# Reshaping a nanobody's interface with inorganic diphosphatase

The target is a eukaryotic inorganic diphosphatase, or possibly one domain of it, and the binder is a nanobody of 112 residues.

Target sequence: MEIATGEPFNPIKQDTKNGKLREYGWGEMMFNYGAMPQTWEDPSHTTEGTGCIGDNDPIDVVEIGTKQWRTGSVVQVKILGVLALIDDNETDWKVICINVEDHYAPMINDVADIEAHMPGCITAIHDWLRDYKLPQVNKYGYEGKCMGRDFAEATVAETHEFWKLLIEQRGGQATV

Starting nanobody: EVQLVESGGGLVQAGGSLRLSCVASGITISTNGLAWYRQPPGNERDWVATIRPDSTVYADSVKGRFTVSRDNAKNTLYLQMNSLEPEDTATYYCWDFNEEIWGQGTLVTVSS

A model of the two together, with the target as the first chain:
Amino acid sequence: MEIATGEPFNPIKQDTKNGKLREYGWGEMMFNYGAMPQTWEDPSHTTEGTGCIGDNDPIDVVEIGTKQWRTGSVVQVKILGVLALIDDNETDWKVICINVEDHYAPMINDVADIEAHMPGCITAIHDWLRDYKLPQVNKYGYEGKCMGRDFAEATVAETHEFWKLLIEQRGGQATV
Amino acid sequence: EVQLVESGGGLVQAGGSLRLSCVASGITISTNGLAWYRQPPGNERDWVATIRPDSTVYADSVKGRFTVSRDNAKNTLYLQMNSLEPEDTATYYCWDFNEEIWGQGTLVTVSS
């Protein structure tokens, strides 16, 4: 999944390795999962809400629309919220988003709308991300709260700027 | 009882400068992530800059012209705006990541 900076609707490229969808040890993922292109969780920076450094990866996204997308899909989304997962003592942002073409998309613009139209969706994502590496149990910053759209958009904007700095150091190549 | 109060907005000619202030209470700005946003008339809020204890990051549209700083003794965040353009006309808000709260905003008008 790939996202265009500064737009309310950004494309997302689904996370892949060698052209194959990742298989997770905690059964099949109930949501579409991918990465936000042109973002970087810089390990030289500490997130105050987690007390942890970045995980050196692009921001991960959880797309909550009703269709499942194939490996390598590019999907335009609205950013809705974010979870601050702590995975291996690193901050691992999980941005919650929805495909702009989904039939729920016109009704959902922030975390409160997710609860109103898809009750239990945020809890399901939260619990899945906490437990998918059992017996390892992940933790969360911000007391496990799913932070709102403004927080999520600011986080994406910041990590895009980190990515720009990284690319300048490496001669301009993207890491997605 | 967390509160953010912006001030320092006003009318300025293009090419001019302004310094905005955001006074915080109920939080300690030296340890928090804070941001400046702006809302142009009739538009959505746009991210301007984020300051954290170890970094400051700017939107491309303001990079090189705007500078964020803080005065920990006064618990105050500043936005120094130089080389202002009519497109910078907006209500400017400060925002706290931890509490997810906004200030009331301060209007900046840049005339040509």
């Amino acid at each position: 999944m790939e996202i265009a900076t500064g737009e309310p609707f950004n494309p997302i490229k689904q996370d892949t390795k060698n052209g194959k969808l990742r298989e997770y040890g905690w059964g099949e993922m109930m949501f579409n999962y991918g990465a936000m292109p042109q973002t970087w969780e810089d390990p030289s920076h500490t997130t105050e809400g987690t007390g942890c450094i970045g995980d050196n990866d692009p921001i991960d996204v959880v797309e909550i629309g009703t269709k499942q997308w194939r490996t390598g899909s590019v999907v335009q989304v609205k950013i809705l919220g974010v979870l601050a997962l702590i995975d291996d003592n690193e901050t691992d942002w999980k941005v919650i988003c929805i495909n702009v073409e989904d039939h729920y998309a016109p009704m959902i613009n922030d975390v409160a709308d997710i609860e109103a139209h898809m009750p239990g969706c945020i809890t399901a994502i939260h619990d899945w991300l906490r437990d998918y590496k059992l017996p390892q149990v992940n933790k969360y910053g911000y007391e496990g709260k799913c932070m709102g759209r403004d927080f999520a958009e600011a986080t994406v904007a910041e990590t895009h700027e980190f990515w720009k700095l990284l690319i300048e150091q490496r001669g301009g190549q993207a890491t997605v | 009882e967390v509160q953010l109060v912006e001030s320092g907005g006003g009318l300025v000619q293009a090419g001019g400068s302004l310094r905005l202030s955001c006074v915080a209470s109920g939080i300690t700005i030296s340890t928090n992530g804070l941001a400046w946003y702006r809302q142009p008339p009739g538009n959505e809020r746009d991210w301007v800059a984020t300051i954290r204890p170890d970094s400051t990051v700017y939107a491309d549209s303001v990079k090189g012209r705007f500078t964020v700083s803080r005065d920990n003794a006064k618990n105050t965040l500043y936005l120094q705006m130089n080389s202002l353009e009519p497109e910078d006309t907006a209500t400017y808000y400060c925002w706290d990541f931890n509490e997810e709260i906004w200030g009331q905003g301060t209007l900046v008008t840049v005339s040509s």

All structures and binding outcomes here are predictions from modeled interfaces, and none has been measured. Residues are numbered sequentially along each chain, without an antibody numbering scheme.

The starting nanobody lies against a helical stretch of the target, from Asp150 to Lys164, and its neighboring loops. From CDR3, Trp95 and Phe97 meet the target's Phe151, while Glu100 pairs with its Lys145. From CDR2, Arg52 forms salt bridges with the target's Glu48 and Glu158. The framework also takes part, with Trp47 resting along the helix and Trp102 against the target's Asp150.

Each variant carries one replacement in the nanobody and is compared with the current lead, which at first is this starting design.

## 1. Phe97Leu

With Phe97Leu, predicted binding deteriorates sharply. The CDR3 phenylalanine rests against the target's Phe151 and Ala154, whereas the leucine variant cannot be placed reliably on the target. Leucine is hydrophobic too, so the ring's size or flat shape may be what matters. Phe97 stays.

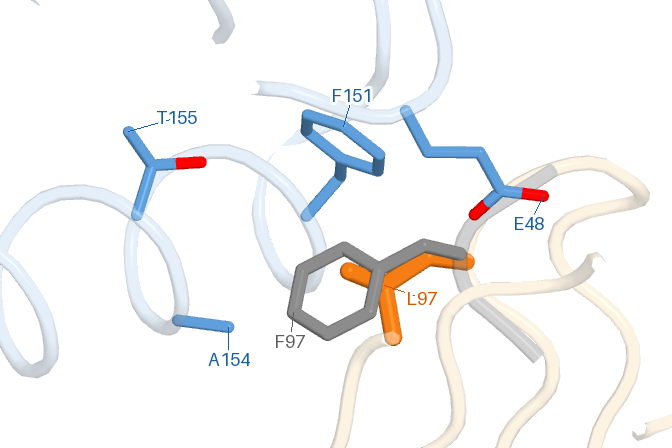
Phe97Leu near the target's Glu48, Phe151, Ala154 and Thr155, with the old side chain gray, the new one orange and target residues blue. In every panel, a dashed line is a polar contact in that particular model; the text counts only contacts that most of the models share.

## 2. Asn98Lys

Swapping in Asn98Lys is expected to make the nanobody a stronger binder. Both side chains at this CDR3 position only graze the target's Tyr142 and Met147, so the contacts do not explain the gain. A positive charge might suit this rather acidic site. The variant becomes the current lead.

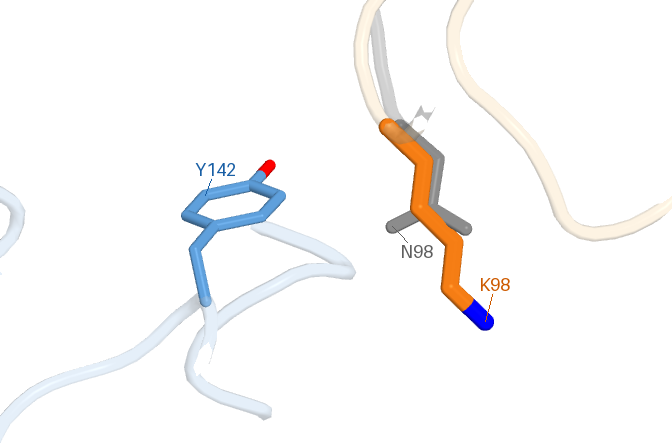
Asn98Lys beside the target's Tyr142.

## 3. Glu99Thr

The Glu99Thr replacement leaves predicted binding essentially unaltered. Neither residue at this CDR3 position keeps a lasting contact with the target, which probably explains the tolerance. The neighboring Glu100 loses touch with the target's Phe151 at no evident cost. The current lead keeps Glu99.

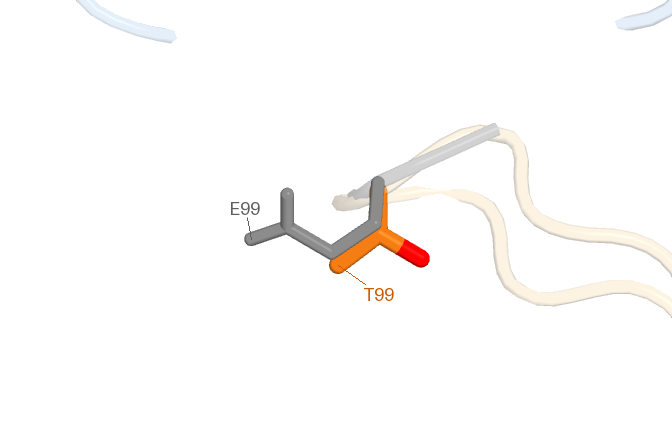
Glu99Thr, with no target residue close enough to draw.

## 4. Asp54Leu

For Asp54Leu, the computed consequence is a large loss of binding. In the current lead, this CDR2 aspartate hydrogen-bonds to the target's His45 and the backbone of its Thr46. Leucine's side chain can make neither bond, a plausible reason why the variant finds no dependable binding position. Asp54 is retained.

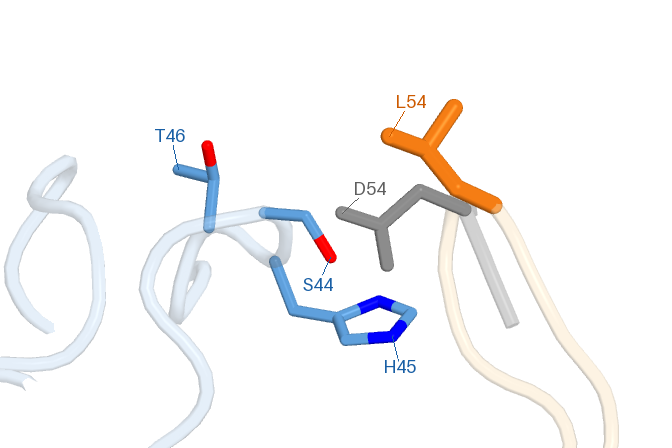
Asp54Leu, laid onto the earlier design's pose, near the target's Ser44, His45 and Thr46.

## 5. Phe97Ile

With Phe97Ile, modeled binding falls far below that of the current lead. As with leucine, the placement on the target becomes uncertain. A second branched aliphatic side chain fails to substitute for the ring against the target's Phe151 and Ala154, suggesting that hydrophobicity alone is insufficient. Phe97 remains.

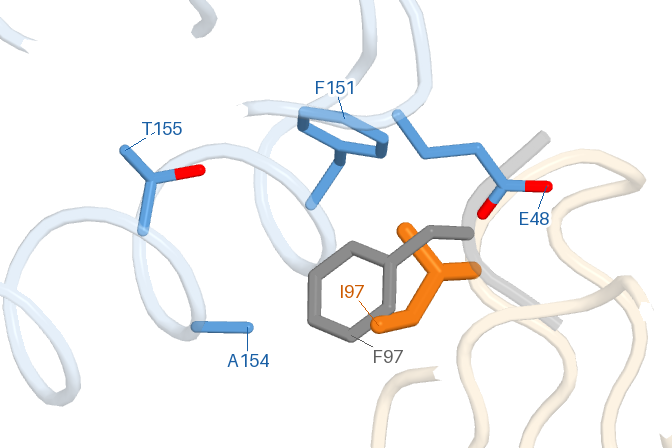
Phe97Ile near the target's Glu48, Phe151, Ala154 and Thr155.

## 6. Ser55Tyr

Introducing Ser55Tyr yields a binder predicted to be stronger. The small CDR2 serine hardly reaches the target's His45, Glu158 and Phe162. Tyrosine lays its ring against His45 and Phe162 and hydrogen-bonds to Glu158, apparently filling a space that is part aromatic and part polar.

Elsewhere, the nanobody's Glu44 gains a salt bridge to the target's Arg149, and its Thr50 meets Glu158. The nanobody's Arg52 loses its packing against Glu158, Asp54 its bond to Thr46, and Val57 its contact with Phe162. Tyr55 joins Lys98 in the current lead.

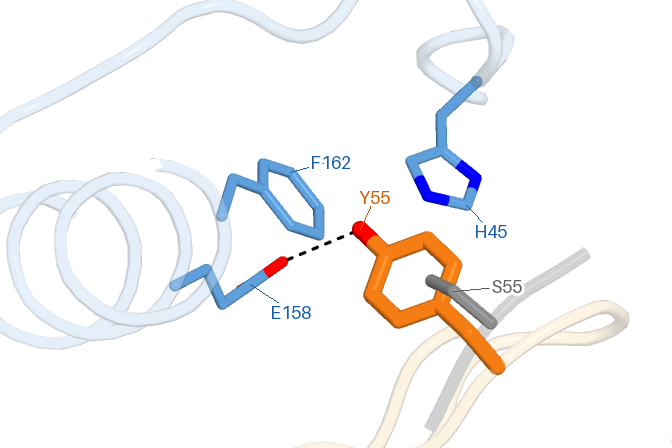
Ser55Tyr among the target's His45, Glu158 and Phe162.

## 7. Phe97Leu with Lys98 and Tyr55 present

Placed in the updated lead, Phe97Leu severely impairs predicted binding. This time the model shows leucine touching the target's Phe151 but missing Ala154, whereas phenylalanine covers both. The replacements adopted so far do not compensate, and Phe97 is kept.

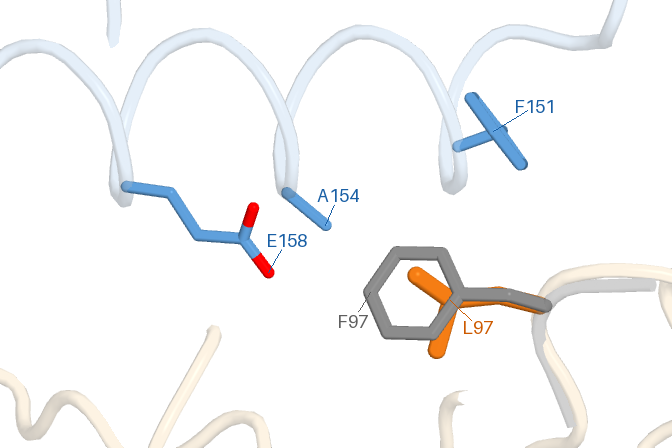
Phe97Leu near the target's Phe151, Ala154 and Glu158.

## 8. Asn32Glu

Asn32Glu makes no appreciable difference to computed binding. The CDR1 asparagine just brushes the target's Glu48, and glutamate puts a like charge near it. Any repulsion seems minor, perhaps because solvent screens the charges. The current lead is unchanged.

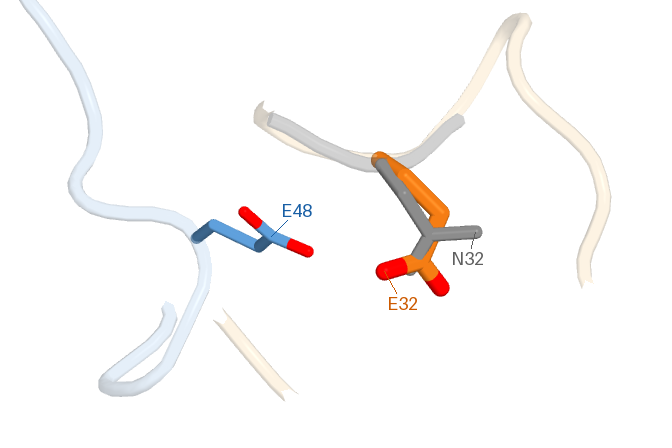
Asn32Glu beside the target's Glu48.

## 9. Trp95Leu

With Trp95Leu, predicted binding drops steeply. The broad CDR3 tryptophan covers the target's Asp150 and Phe151, while leucine only skims Asp150 and loses Phe151. The nanobody's Tyr55 gains packing against the target's Glu158, but this apparently cannot make up for the missing aromatic surface. Trp95 stays.

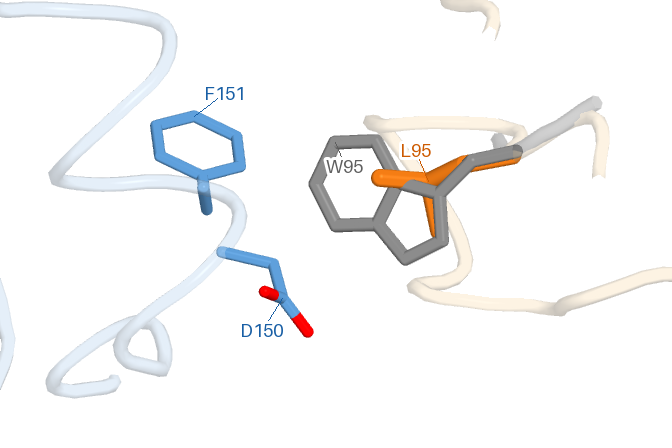
Trp95Leu next to the target's Asp150 and Phe151.

## 10. Val57Lys

Swapping in Val57Lys is expected to leave a much weaker binder. This CDR2 valine sits against the target's Glu158 and Glu161. Lysine might seem a natural partner for them, yet the variant has no trustworthy modeled position. The spot may need a compact side chain against the glutamates' carbon atoms more than an opposite charge. Val57 is retained.

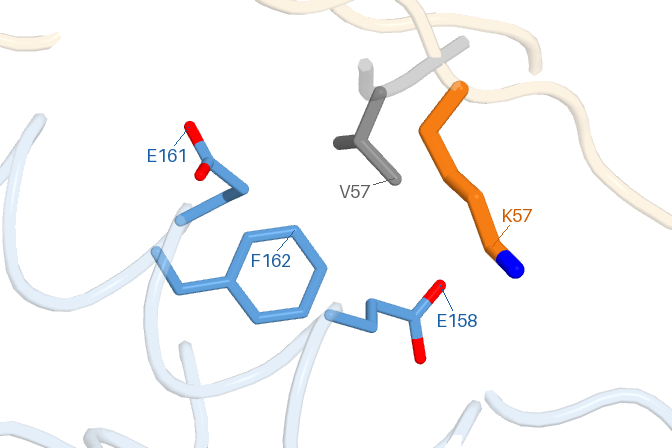
Val57Lys near the target's Glu158, Glu161 and Phe162.

## 11. Asn32Tyr

The Asn32Tyr replacement does not noticeably alter modeled binding. Tyrosine turns a glancing contact with the target's Glu48 into close packing. The nanobody's Glu100 also gains contact with the target's Phe151, while its Glu44 loses the bridge to Arg149. With glutamate equally neutral, position 32 appears to contribute little. Asn32 remains.

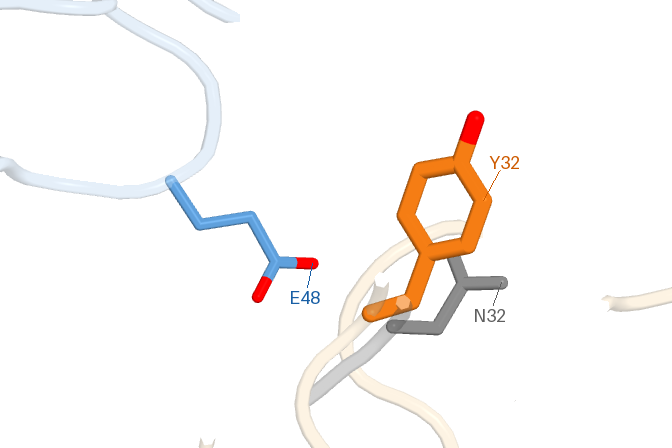
Asn32Tyr beside the target's Glu48.

## 12. Pro53Leu

The predicted result of Pro53Leu is a large loss of binding. The CDR2 proline scarcely meets the target's Glu48, whereas leucine presses against it and adds a backbone hydrogen bond. The nanobody's Trp102 also gains a hydrogen bond to the target's Asp150. These contacts do not account for the loss; proline's rigidity may help shape the loop. Pro53 is kept.

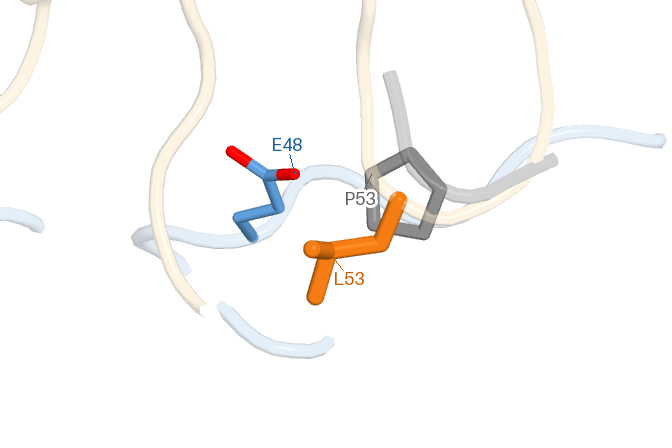
Pro53Leu next to the target's Glu48.

## 13. Lys98Arg

With Lys98Arg, computed binding holds steady. Lysine lightly touches the target's Met147, and arginine adds equally faint contacts with its Glu48 and Tyr142. That the two perform alike fits a benefit from positive charge, without proving one. The current lead keeps Lys98.

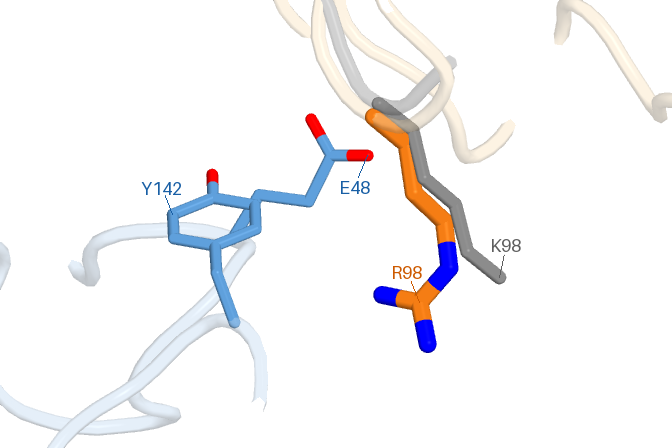
Lys98Arg near the target's Glu48 and Tyr142.

## 14. Tyr55Arg

Introducing Tyr55Arg gives a binder predicted to be weaker. Arginine still lies against the target's His45 and Phe162 but lacks tyrosine's hydrogen bond to Glu158. The nanobody also loses the Glu44 bridge to Arg149 and the Thr50 contact with Glu158. Reach alone seems less useful here than a ring tipped with a hydroxyl. Tyr55 stays.

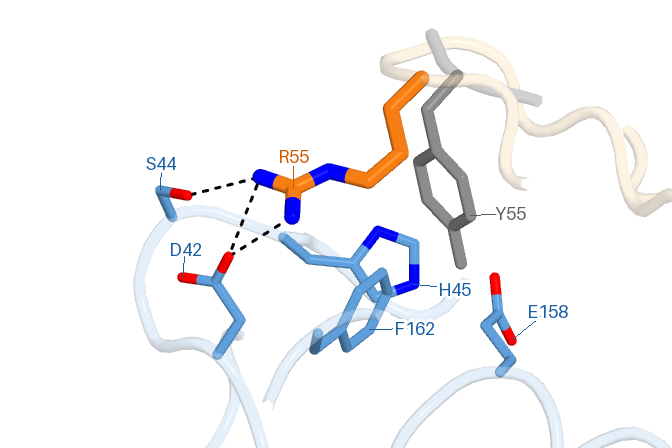
Tyr55Arg near the target's Asp42, Ser44, His45, Glu158 and Phe162.

## 15. Thr50Met

The Thr50Met replacement boosts predicted binding. Threonine at this CDR2 position reaches only the target's Glu158, while methionine also extends over Ala154 and Ala157. Small alanines leave room on a helix face, which a flexible nonpolar side chain plausibly fills.

The nanobody's Trp47, Glu100 and Trp102 gain contacts with the target's Glu161, Phe151 and Asp150, respectively, the last a hydrogen bond. Its Tyr37 loses a bond to the Asp150 backbone, Glu44 its bridge to Arg149, and Val57 its contact with Glu158. Met50 enters the current lead.

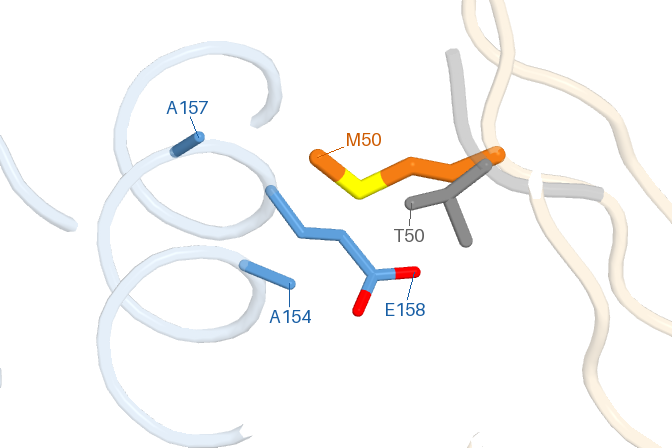
Thr50Met beside the target's Ala154, Ala157 and Glu158.

## 16. Phe97Met

For Phe97Met, the modeled consequence is a loss of binding. Methionine keeps contact with the target's Phe151 but, like leucine, misses Ala154. The nanobody's Trp95 picks up Ala154, while its Glu100 loses Phe151. Methionine's flexibility may soften the penalty relative to the branched residues, but Phe97 remains.

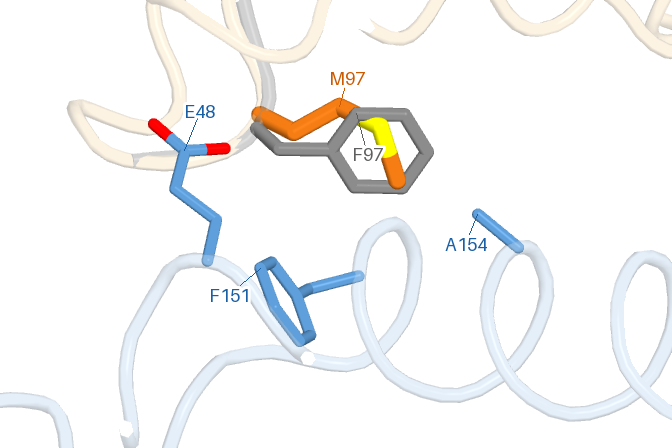
Phe97Met near the target's Glu48, Phe151 and Ala154.

## 17. Glu100Met

With Glu100Met, predicted binding deteriorates markedly. The CDR3 glutamate forms a salt bridge with the target's Lys145, hydrogen-bonds to the Gly148 backbone and lies against Met147 and Phe151. Methionine touches Tyr142, Lys145 and Met147 but makes neither polar link.

The nanobody also shifts. Among other changes, its Tyr37 and Glu44 engage the target's Asp150 and Arg149, while Trp47 loses Glu161 and Met50 loses Ala157. The carboxylate probably helps fix the binder's orientation, and Glu100 is retained.

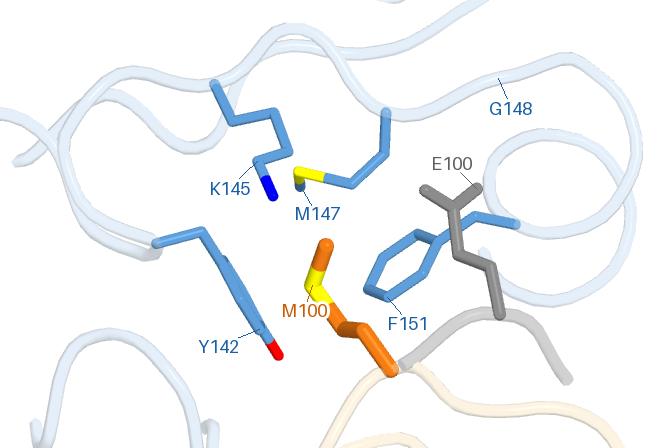
Glu100Met among the target's Tyr142, Lys145, Met147, Gly148 and Phe151.

## 18. Arg52His

Swapping in Arg52His is expected to leave a far weaker binder. The CDR2 arginine bridges the target's Glu48 and Glu158, linking a loop to the helix. Histidine is shorter and mostly uncharged at neutral pH, which may be why the variant settles into no reliable position. Arg52 is kept.

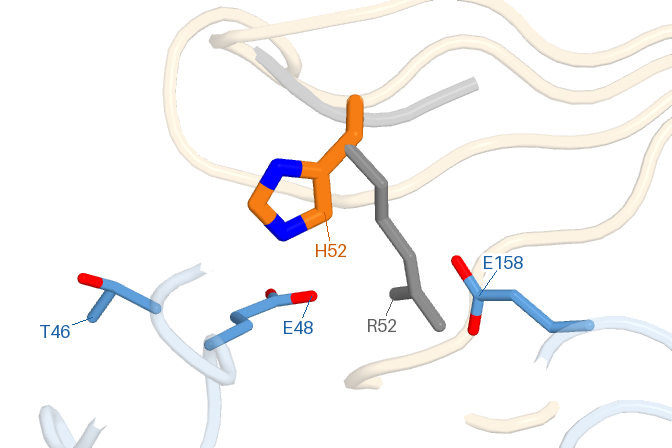
Arg52His, laid onto the earlier design's pose, near the target's Thr46, Glu48 and Glu158.

## The resulting design

The best design overall carries Thr50Met + Ser55Tyr + Asn98Lys. It is predicted to bind far better than the starting nanobody, and its interface is modeled with confidence.

Final nanobody: EVQLVESGGGLVQAGGSLRLSCVASGITISTNGLAWYRQPPGNERDWVAMIRPDYTVYADSVKGRFTVSRDNAKNTLYLQMNSLEPEDTATYYCWDFKEEIWGQGTLVTVSS

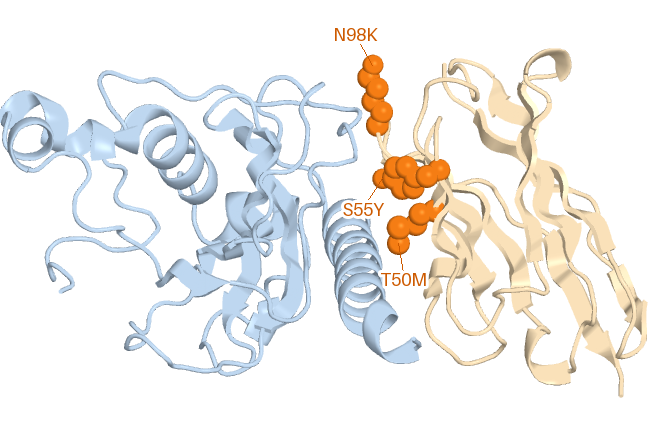
The whole final complex, with the target pale blue, the nanobody pale orange and the side chains that differ from the start as orange spheres.

## What this target wants from a binder

The predictions favor large aromatic side chains around the target's Phe151, supplied by the nanobody's Trp95 and Phe97. Along the helix, they favor a long nonpolar Met50 over the target's Ala154 and Ala157, and a compact Val57 against its Glu161. Tyr55 suits the space between the target's His45 and Phe162, where it also bonds to Glu158.

They also favor well-placed charges: the nanobody's Arg52 between the target's Glu48 and Glu158, and its Glu100 at Lys145 and the Gly148 backbone. Lysine or arginine serves at position 98, for reasons the contacts leave open, while positions 32 and 99 tolerate the replacements tried.

The models argue against trading the aromatic rings for aliphatic chains, removing the charged anchors, putting leucine in place of Pro53 or Asp54, or placing lysine at position 57 merely because acids are near. The favored route keeps these supports and extends short side chains, as at positions 50 and 55, toward target surface that matches their chemistry.